Target sequence, a DUF4387 domain-containing protein from the Terrabacteria group (possibly one domain of a longer protein): MNTIEQTVKYIRSKNAGPFWLTIDAFCNSAEDTRKVADAFEREREFIAHTYKVKPEDILVFCLNDIQVAKVSFPRVPIEGSRDERDMHGGQQYVSLLDILC
Starting binder sequence, a nanobody: QVQLVESGGGLVQAGGSLRLSCAASGSIFRILSAGWYRQAPGKERELVAAINNYNITAYADSVKGRFTISRDNAKNTVYLQMNSLKPEDTAVYYCNFVVLEIIGGSMDMFEYWGKGTPVTVSS

The predicted pose of the binder on its target:
């Protein structure tokens, strides 16, 4: 068994509008894409706890054609208005790197 | 593919009102959020108002109480009612949609931006 970090080509996170955070895992094969997507689905409760969201609000995508496994969830906008870019949001994937797949 | 059509901008006197609309067309499985950003000359683009698929809203502090966001899901359209306009509201307003689409049997999440609609508030 390998971690997500050991399995993916690279991984990133980004905001999608003011409510959603998206984490993209770029994989080396369709097999690895499925493994990572299945790991996201299996660890739904861990992800929910980590990001303070409801498990049922987490969306998991397995995009075999482009070899991307994606997990997205809503986040509450941070007090003080919209920022041009949330640096914390850009590194939110770090908490997922040790997930076994 | 999704395209956004913005309308409702223009020139208005301070204290006046405008209603912006933004209609999304194309193959949309579900709208996850929609809203408006604005950018004044020499400034960074900022969130003005947004609404998600549960009707939870977010507003910039500078527009709270004056602007109201709403949506019509049957028309895939979001509206921004702008009341009590001030010269500092002058900007180009861009609509933003986050949607789910099904492409080639696969569901994915996409973000779209309108081309922008100018709003000028004169004193």

Every structure and every binding effect described here is computed; nothing has been measured. Residues are numbered sequentially along each chain, not by an antibody scheme.

The modelled site on the target is largely nonpolar. A loop supplies G17, P18 and F19, and neighboring strands supply A16, W20, L59, F61 and L63, with the more polar K70 and S72 close by. All three CDRs of the starting nanobody reach it. In CDR1, L32 sits against the target's W20 and S33 against F19. In CDR2, A50 touches P18 and F19, while N52 and A58 both touch F19. L47, a framework residue, adds a contact with P18.

CDR3 covers the strands. The binder's V98 meets A16, L100 meets L59 and F61, and M107 meets F61. M109 reaches W20, F61 and S72. Two charged binder residues contribute polar contacts: D108 forms a salt bridge with the target's K70 while resting on L63, and E111 hydrogen-bonds to the backbone of G17.

Each step below is compared with the parent sequence, meaning the best design so far.

## Step 1: A58L and V98I

With the substitutions A58L in CDR2 and V98I in CDR3, the nanobody is a better predicted binder than the starting design. Both are carried into the parent sequence.

In the starting design, A58 touches only F19 of the target. L58 keeps that contact and adds P18. At the other position, I98 rests on A16 just as V98 does. The hydrogen bond from E111 to the backbone of G17 is lost, so the gain comes despite a missing polar contact. A likely reason is that leucine offers more nonpolar surface than alanine to P18 and F19, but the two substitutions arrive together and their shares can't be separated.

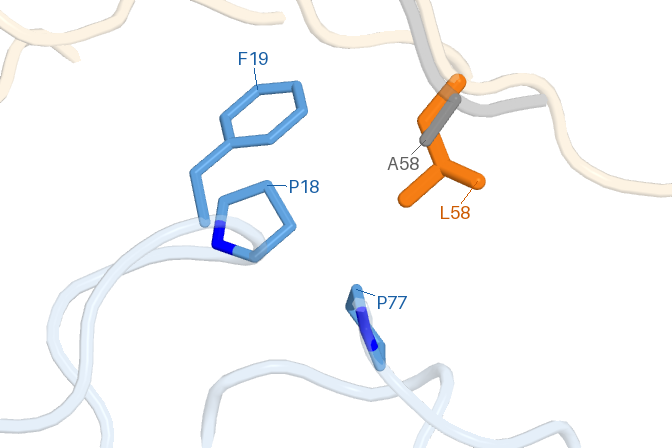
A58L beside target residues P18, F19 and P77, with the old side chain in gray, the new one in orange and the target in blue. These views use one predicted model apiece and draw its polar contacts as dashes; the text follows the consensus of the predictions, so the two can differ.

## Step 2: L58F

The substitution L58F is predicted to diminish binding, and the parent sequence keeps L58.

In the parent, L58 lies against P18 and F19 of the target. F58 gives up both and settles on P77 instead. Phenylalanine is also nonpolar, so greasiness alone doesn't decide the matter here. The larger, flat ring probably fits less well where leucine sits, and one proline contact appears to be a poor exchange for two loop contacts.

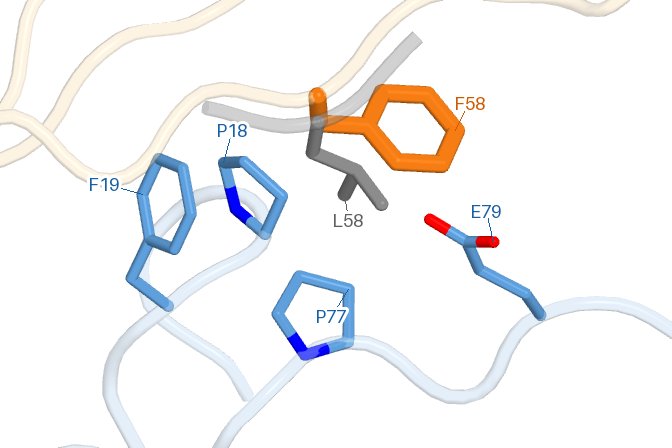
L58F with target residues P18, F19, P77 and E79.

## Step 3: N52D and M109V

Pairing N52D in CDR2 with M109V in CDR3 is computed to be unfavorable. Neither substitution is kept.

D52 still touches the target's F19, as N52 does. In CDR3, M109 contacts W20 in the parent, whereas V109 contacts F61 instead. D108 also gains a packing contact with K70. The shorter valine may cover the site less fully than methionine, but D52 also brings a negative charge next to an aromatic residue, and the step doesn't show which change matters more.

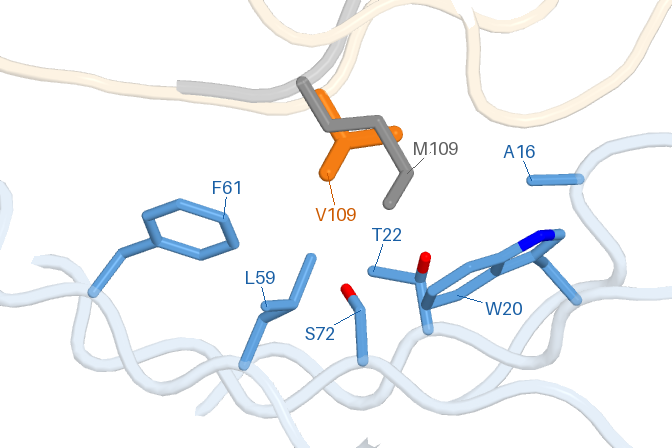
M109V with target residues A16, W20, T22, L59, F61 and S72.

## Step 4: N52W and E111Y

The double substitution N52W and E111Y makes a poorer predicted binder, so the parent sequence stands.

Looked at one residue at a time, the new side chains seem productive. W52 holds the F19 contact and adds V76 of the target, while Y111 rests on A16, where E111 had no steady contact. The whole nanobody shifts, however. Y37 of the binder picks up P18, but L58 loses it, and the hydrogen bond between the binder's Y54 and the target's D57 disappears. Two bulky aromatic side chains probably force this adjustment, at the expense of contacts made elsewhere.

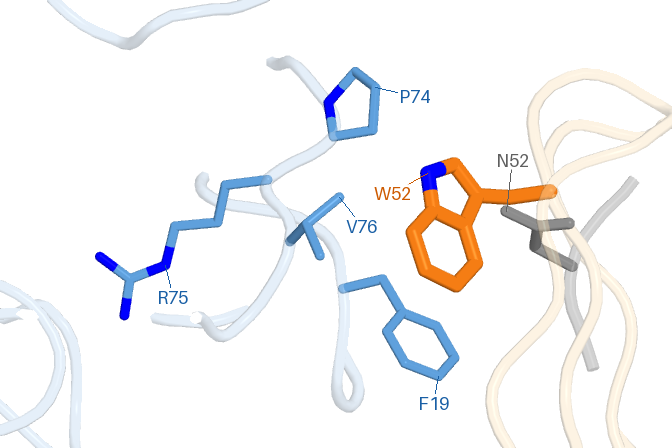
N52W with target residues F19, P74, R75 and V76.

## Step 5: S33Y

The substitution S33Y is predicted to destabilize the complex by a wide margin. S33 stays.

S33 is a small CDR1 residue lying against F19 of the target. With tyrosine in its place, the prediction no longer settles on a reliable arrangement of the two proteins, so there are no new contacts to interpret. The simplest inference is one of size: tyrosine is far larger than serine, and this part of the interface may have no room for it.

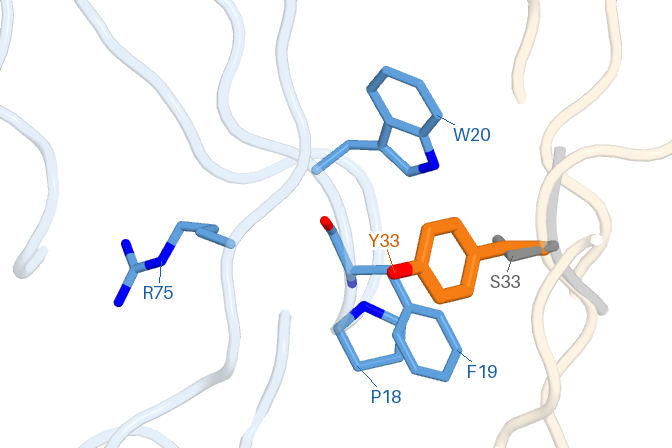
S33Y laid onto the parent's pose, with target residues P18, F19, W20 and R75.

## Step 6: L32I

Replacing leucine with its isomer, L32I, gives a poorer predicted binder, and L32 is retained.

I32 still packs against the target's W20 and even gains a hydrogen bond to it through the binder's own backbone. Meanwhile, the neighboring S33 loses its contact with F19. Leucine and isoleucine are equally large and similarly nonpolar, so the difference must lie in shape. The branch closer to the backbone in isoleucine may disturb how CDR1 sits, though the contacts give only a partial explanation.

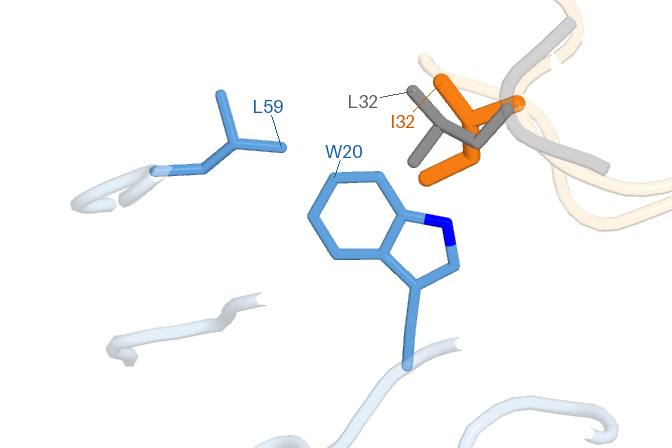
L32I with target residues W20 and L59.

## Step 7: L58Y and D108N

Together, L58Y and D108N are predicted to diminish binding. Both positions revert to the parent's residues.

Y58 has only a faint contact with F19, where L58 touches both P18 and F19. In CDR3, N108 remains against L63 but can't form the salt bridge that D108 makes with the target's K70, because asparagine is uncharged. Both losses point the same way as the outcome, yet the pairing leaves their relative weight unknown.

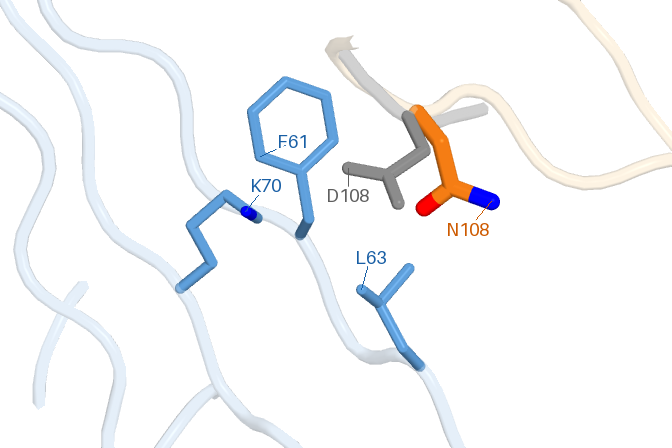
D108N with target residues F61, L63 and K70.

## Step 8: L58Y and M107I

L58Y returns, this time alongside M107I, and the combination is computed to be unfavorable. The parent sequence is unchanged.

Y58 now sits on P77 and E79 of the target, away from the P18 and F19 contacts of L58. I107 keeps the F61 contact that M107 makes. Around them, M109 gains S72 while L100 loses L59. The displaced contacts at position 58 are the clearest change, and tyrosine's bulk and polarity may suit P18 and F19 less than leucine does. M107I could still contribute.

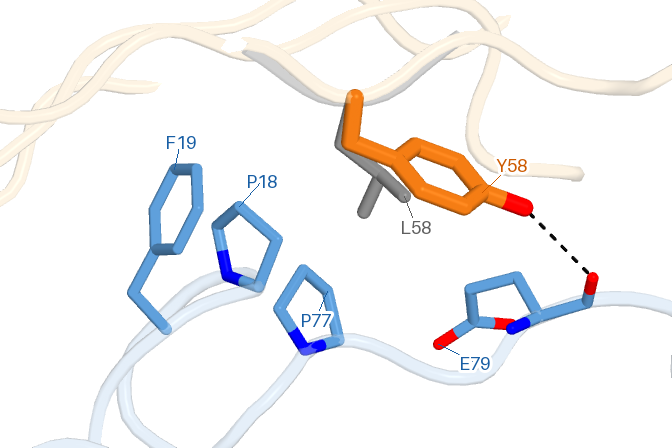
L58Y with target residues P18, F19, P77 and E79.

## Step 9: Y54K and I98V

The pair Y54K and I98V is predicted to boost binding. Both substitutions enter the parent sequence, which returns position 98 to the valine of the starting design.

Y54, in CDR2, hydrogen-bonds to D57, a helix residue of the target. K54 forms a salt bridge with the same residue, and this pairing of opposite charges is a plausible source of the gain. V98 stays against A16, as I98 did. E111 regains its hydrogen bond to the backbone of G17, while L100 loses its contact with L59. Credit can't be divided between the two substitutions.

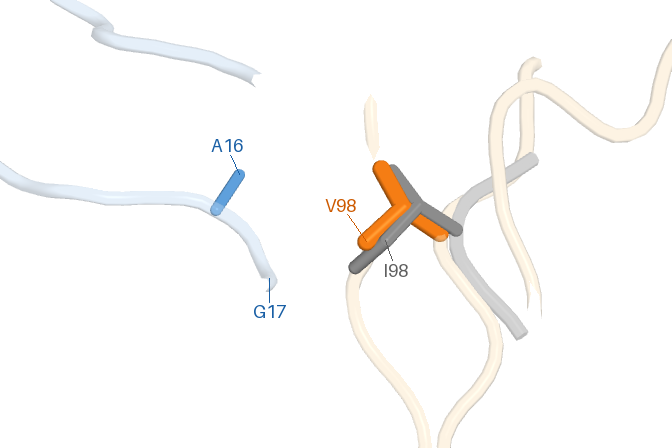
I98V with target residues A16 and G17.

## Step 10: L58M and M107W

L58M combined with M107W is a far poorer predicted binder, and neither change is kept.

The contacts do little to explain so large a drop. M58 touches P18 and F19 exactly as L58 does, and W107 packs on F61, which M107 only grazes in this parent. Tryptophan is much bulkier than methionine and may strain its surroundings, but that is a guess the contact pattern doesn't confirm.

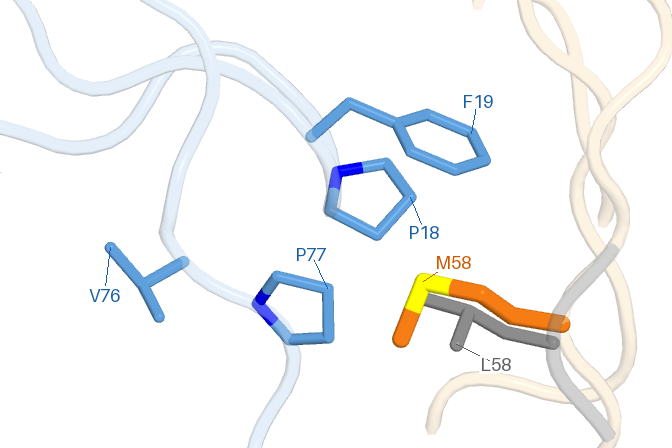
L58M with target residues P18, F19, V76 and P77.

## Step 11: L32V and M109I

The substitutions L32V and M109I together are predicted to destabilize the complex, so L32 and M109 remain.

On contacts alone, this result is surprising. V32 still rests on W20, and I109 keeps W20 and F61 while adding S72. Elsewhere, L100 gains L59, M107 packs more firmly on F61, and E111 touches A16. Nothing listed is lost. Valine does offer less nonpolar surface than leucine, but the contacts don't account for the outcome.

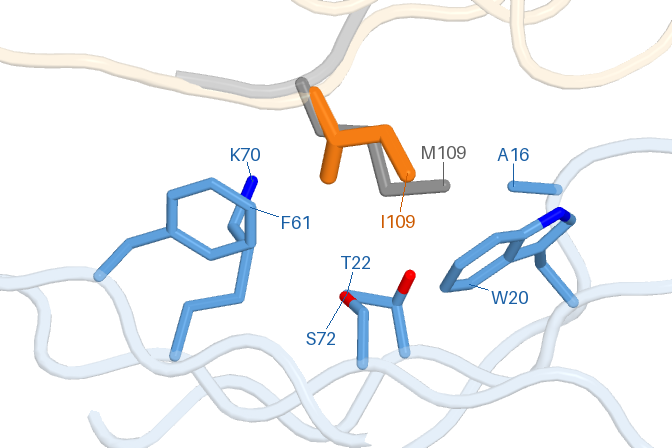
M109I with target residues A16, W20, T22, F61, K70 and S72.

## Step 12: M107S

The single substitution M107S makes a poorer predicted binder. M107 is kept.

Both side chains make only light contact with the target's F61 and L63, so the contact pattern is essentially unchanged. What differs is the chemistry: serine is small and polar, whereas methionine is long and nonpolar. Beside a phenylalanine and a leucine, that loss of nonpolar surface is a reasonable, if unproven, explanation.

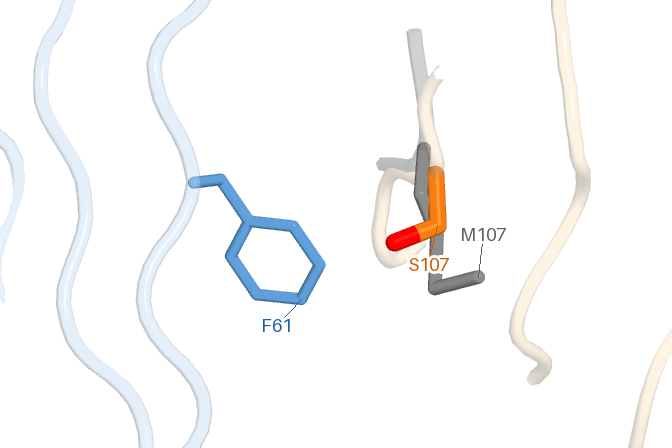
M107S with target residue F61.

## Step 13: F110N

The substitution F110N is computed to be favorable, and N110 joins the parent sequence.

F110 has no steady contact with the target, and N110 gains only a slight one with K70. The clearer changes are next door in CDR3: M107 now packs properly on F61, and M109 forms a hydrogen bond to K70 through its own backbone. Since F110 wasn't contributing a direct contact, replacing its large ring with a smaller polar side chain may cost little and let the neighboring residues settle better.

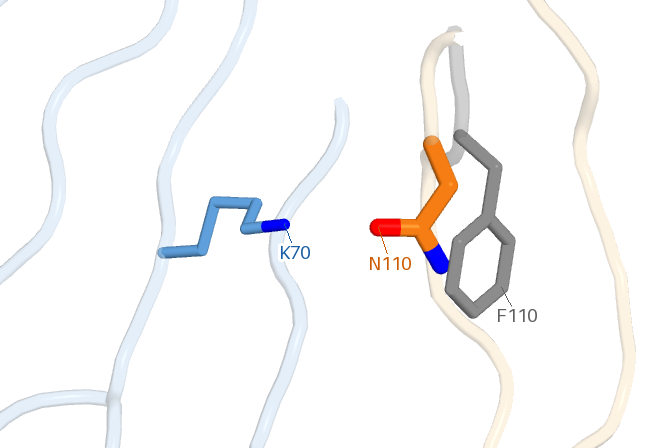
F110N with target residue K70.

## Step 14: S106D

S106D leaves predicted binding about the same, and the parent sequence keeps S106.

S106 only brushes C62 and L63 of the target. D106 packs on L63 and hydrogen-bonds to N64, to both its backbone and its side chain. These extra polar contacts bring no predicted gain. One possibility is that their benefit is offset by the cost of taking a charged group out of water.

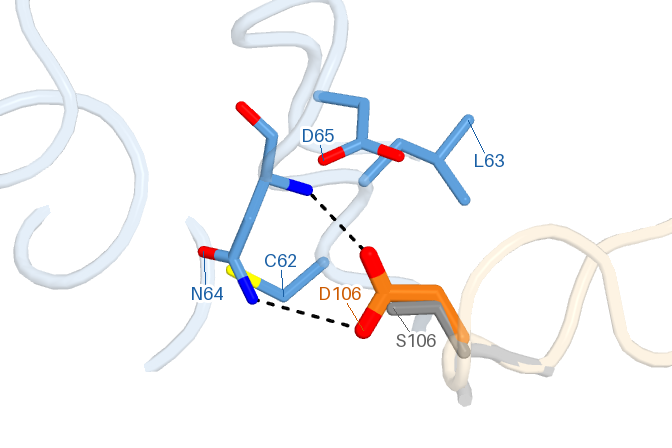
S106D with target residues C62, L63, N64 and D65.

## Step 15: G105R and M109L

G105R and M109L together are predicted to be neutral, and neither is carried forward.

R105 makes no steady contact with the target, and neither does G105. L109 retains W20, F61 and the backbone hydrogen bond to K70, losing only S72. Leucine and methionine are similar in size and both nonpolar, which fits the small effect.

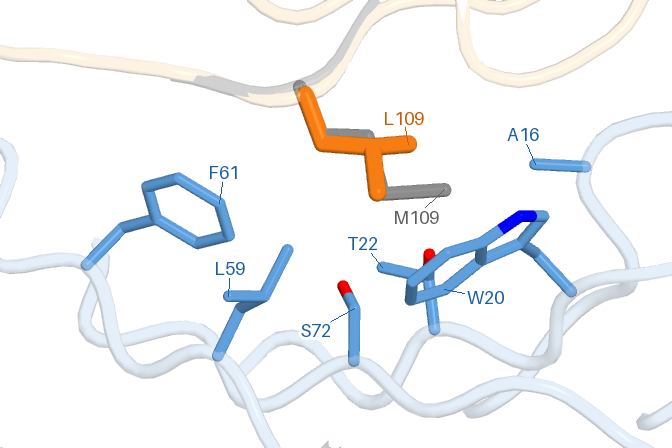
M109L with target residues A16, W20, T22, L59, F61 and S72.

## Step 16: N52L and S106N

With N52L and S106N, the predicted binding stays level with the parent sequence, which is left as it was.

The contact list grows noticeably. L52 holds F19 and adds W20 and P74, and N106 hydrogen-bonds to D65. Elsewhere in the binder, L32 gains L59, S33 hydrogen-bonds to W20, and I56 reaches V76. None of this yields a predicted improvement, a reminder that more contacts don't guarantee a better design. The contacts themselves don't say why.

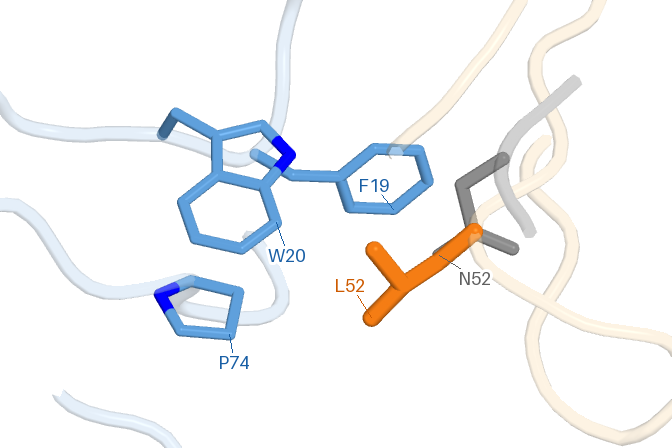
N52L with target residues F19, W20 and P74.

## Step 17: L100V

L100V has no appreciable predicted effect, and L100 stays.

Both L100 and V100 pack on the target's F61. Valine is slightly smaller but equally nonpolar, so one aliphatic side chain seems able to stand in for the other here.

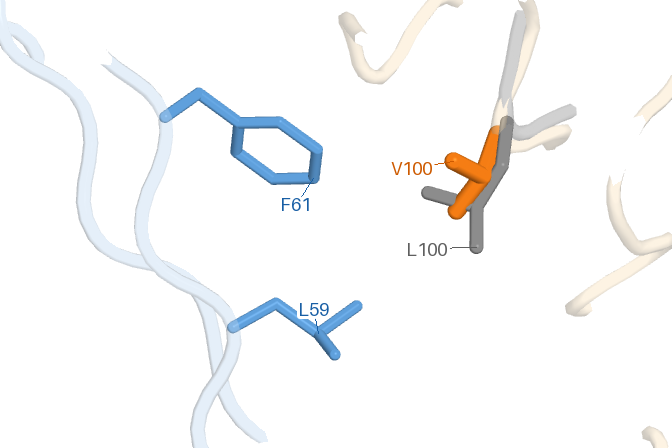
L100V with target residues L59 and F61.

## Step 18: N52F and M107I

The pair N52F and M107I is predicted to destabilize the complex severely. N52 and M107 remain in the parent sequence.

In the parent, N52 touches F19 and M107 packs on F61. With both substitutions, the prediction finds no dependable placement of the nanobody, so no contacts can be read. The large aromatic ring at position 52 may be hard to accommodate, but the step doesn't isolate it from M107I.

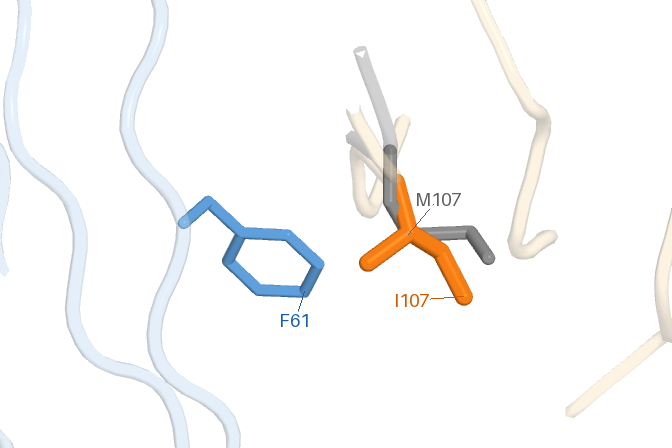
M107I laid onto the parent's pose, with target residue F61.

## The resulting design

The best design overall is the parent sequence left by step 13. It differs from the starting nanobody by Y54K, A58L and F110N, and is a far better predicted binder.

Final binder sequence: QVQLVESGGGLVQAGGSLRLSCAASGSIFRILSAGWYRQAPGKERELVAAINNKNITLYADSVKGRFTISRDNAKNTVYLQMNSLKPEDTAVYYCNFVVLEIIGGSMDMNEYWGKGTPVTVSS

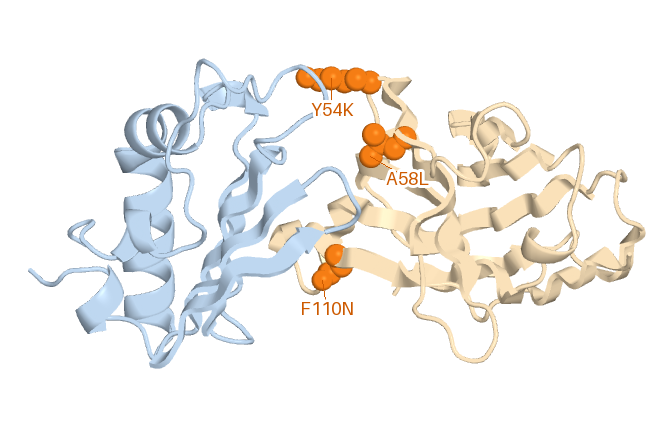
The whole final complex, with the target in pale blue, the binder in pale orange and the side chains that differ from the start as orange spheres.

## What this target wants from a binder

The predictions favor a nonpolar surface shaped to the target's P18, F19, W20 and F61, with a few well-placed charges at its edges.

In CDR2, position 58 favors leucine, which covers P18 and F19. Phenylalanine is worse on its own, and tyrosine and methionine appear only in pairs that do worse. Position 54 favors lysine opposite D57, although it arrived together with I98V. At position 52, asparagine is a sound choice: leucine is tolerated alongside S106N, while aspartate, tryptophan and phenylalanine all occur in unfavorable pairs.

In CDR1, the predictions favor a small residue at position 33, facing F19, and leucine at position 32, against W20. Isoleucine at 32 is worse even though it keeps the W20 contact.

In CDR3, position 98 suits a modest aliphatic side chain against A16, and position 100 accepts leucine or valine against F61. Methionine is favored at 107, where serine alone is worse. It also serves well at 109, where leucine seems tolerable. Aspartate at 108 can pair with K70, and its uncharged replacement appears only in an unfavorable pair. Asparagine is preferred to phenylalanine at 110, while position 106 tolerates polar changes without clear benefit.

The main things to avoid are a bulky aromatic at position 33, aromatics at position 58, and judging a substitution only by how many contacts it adds.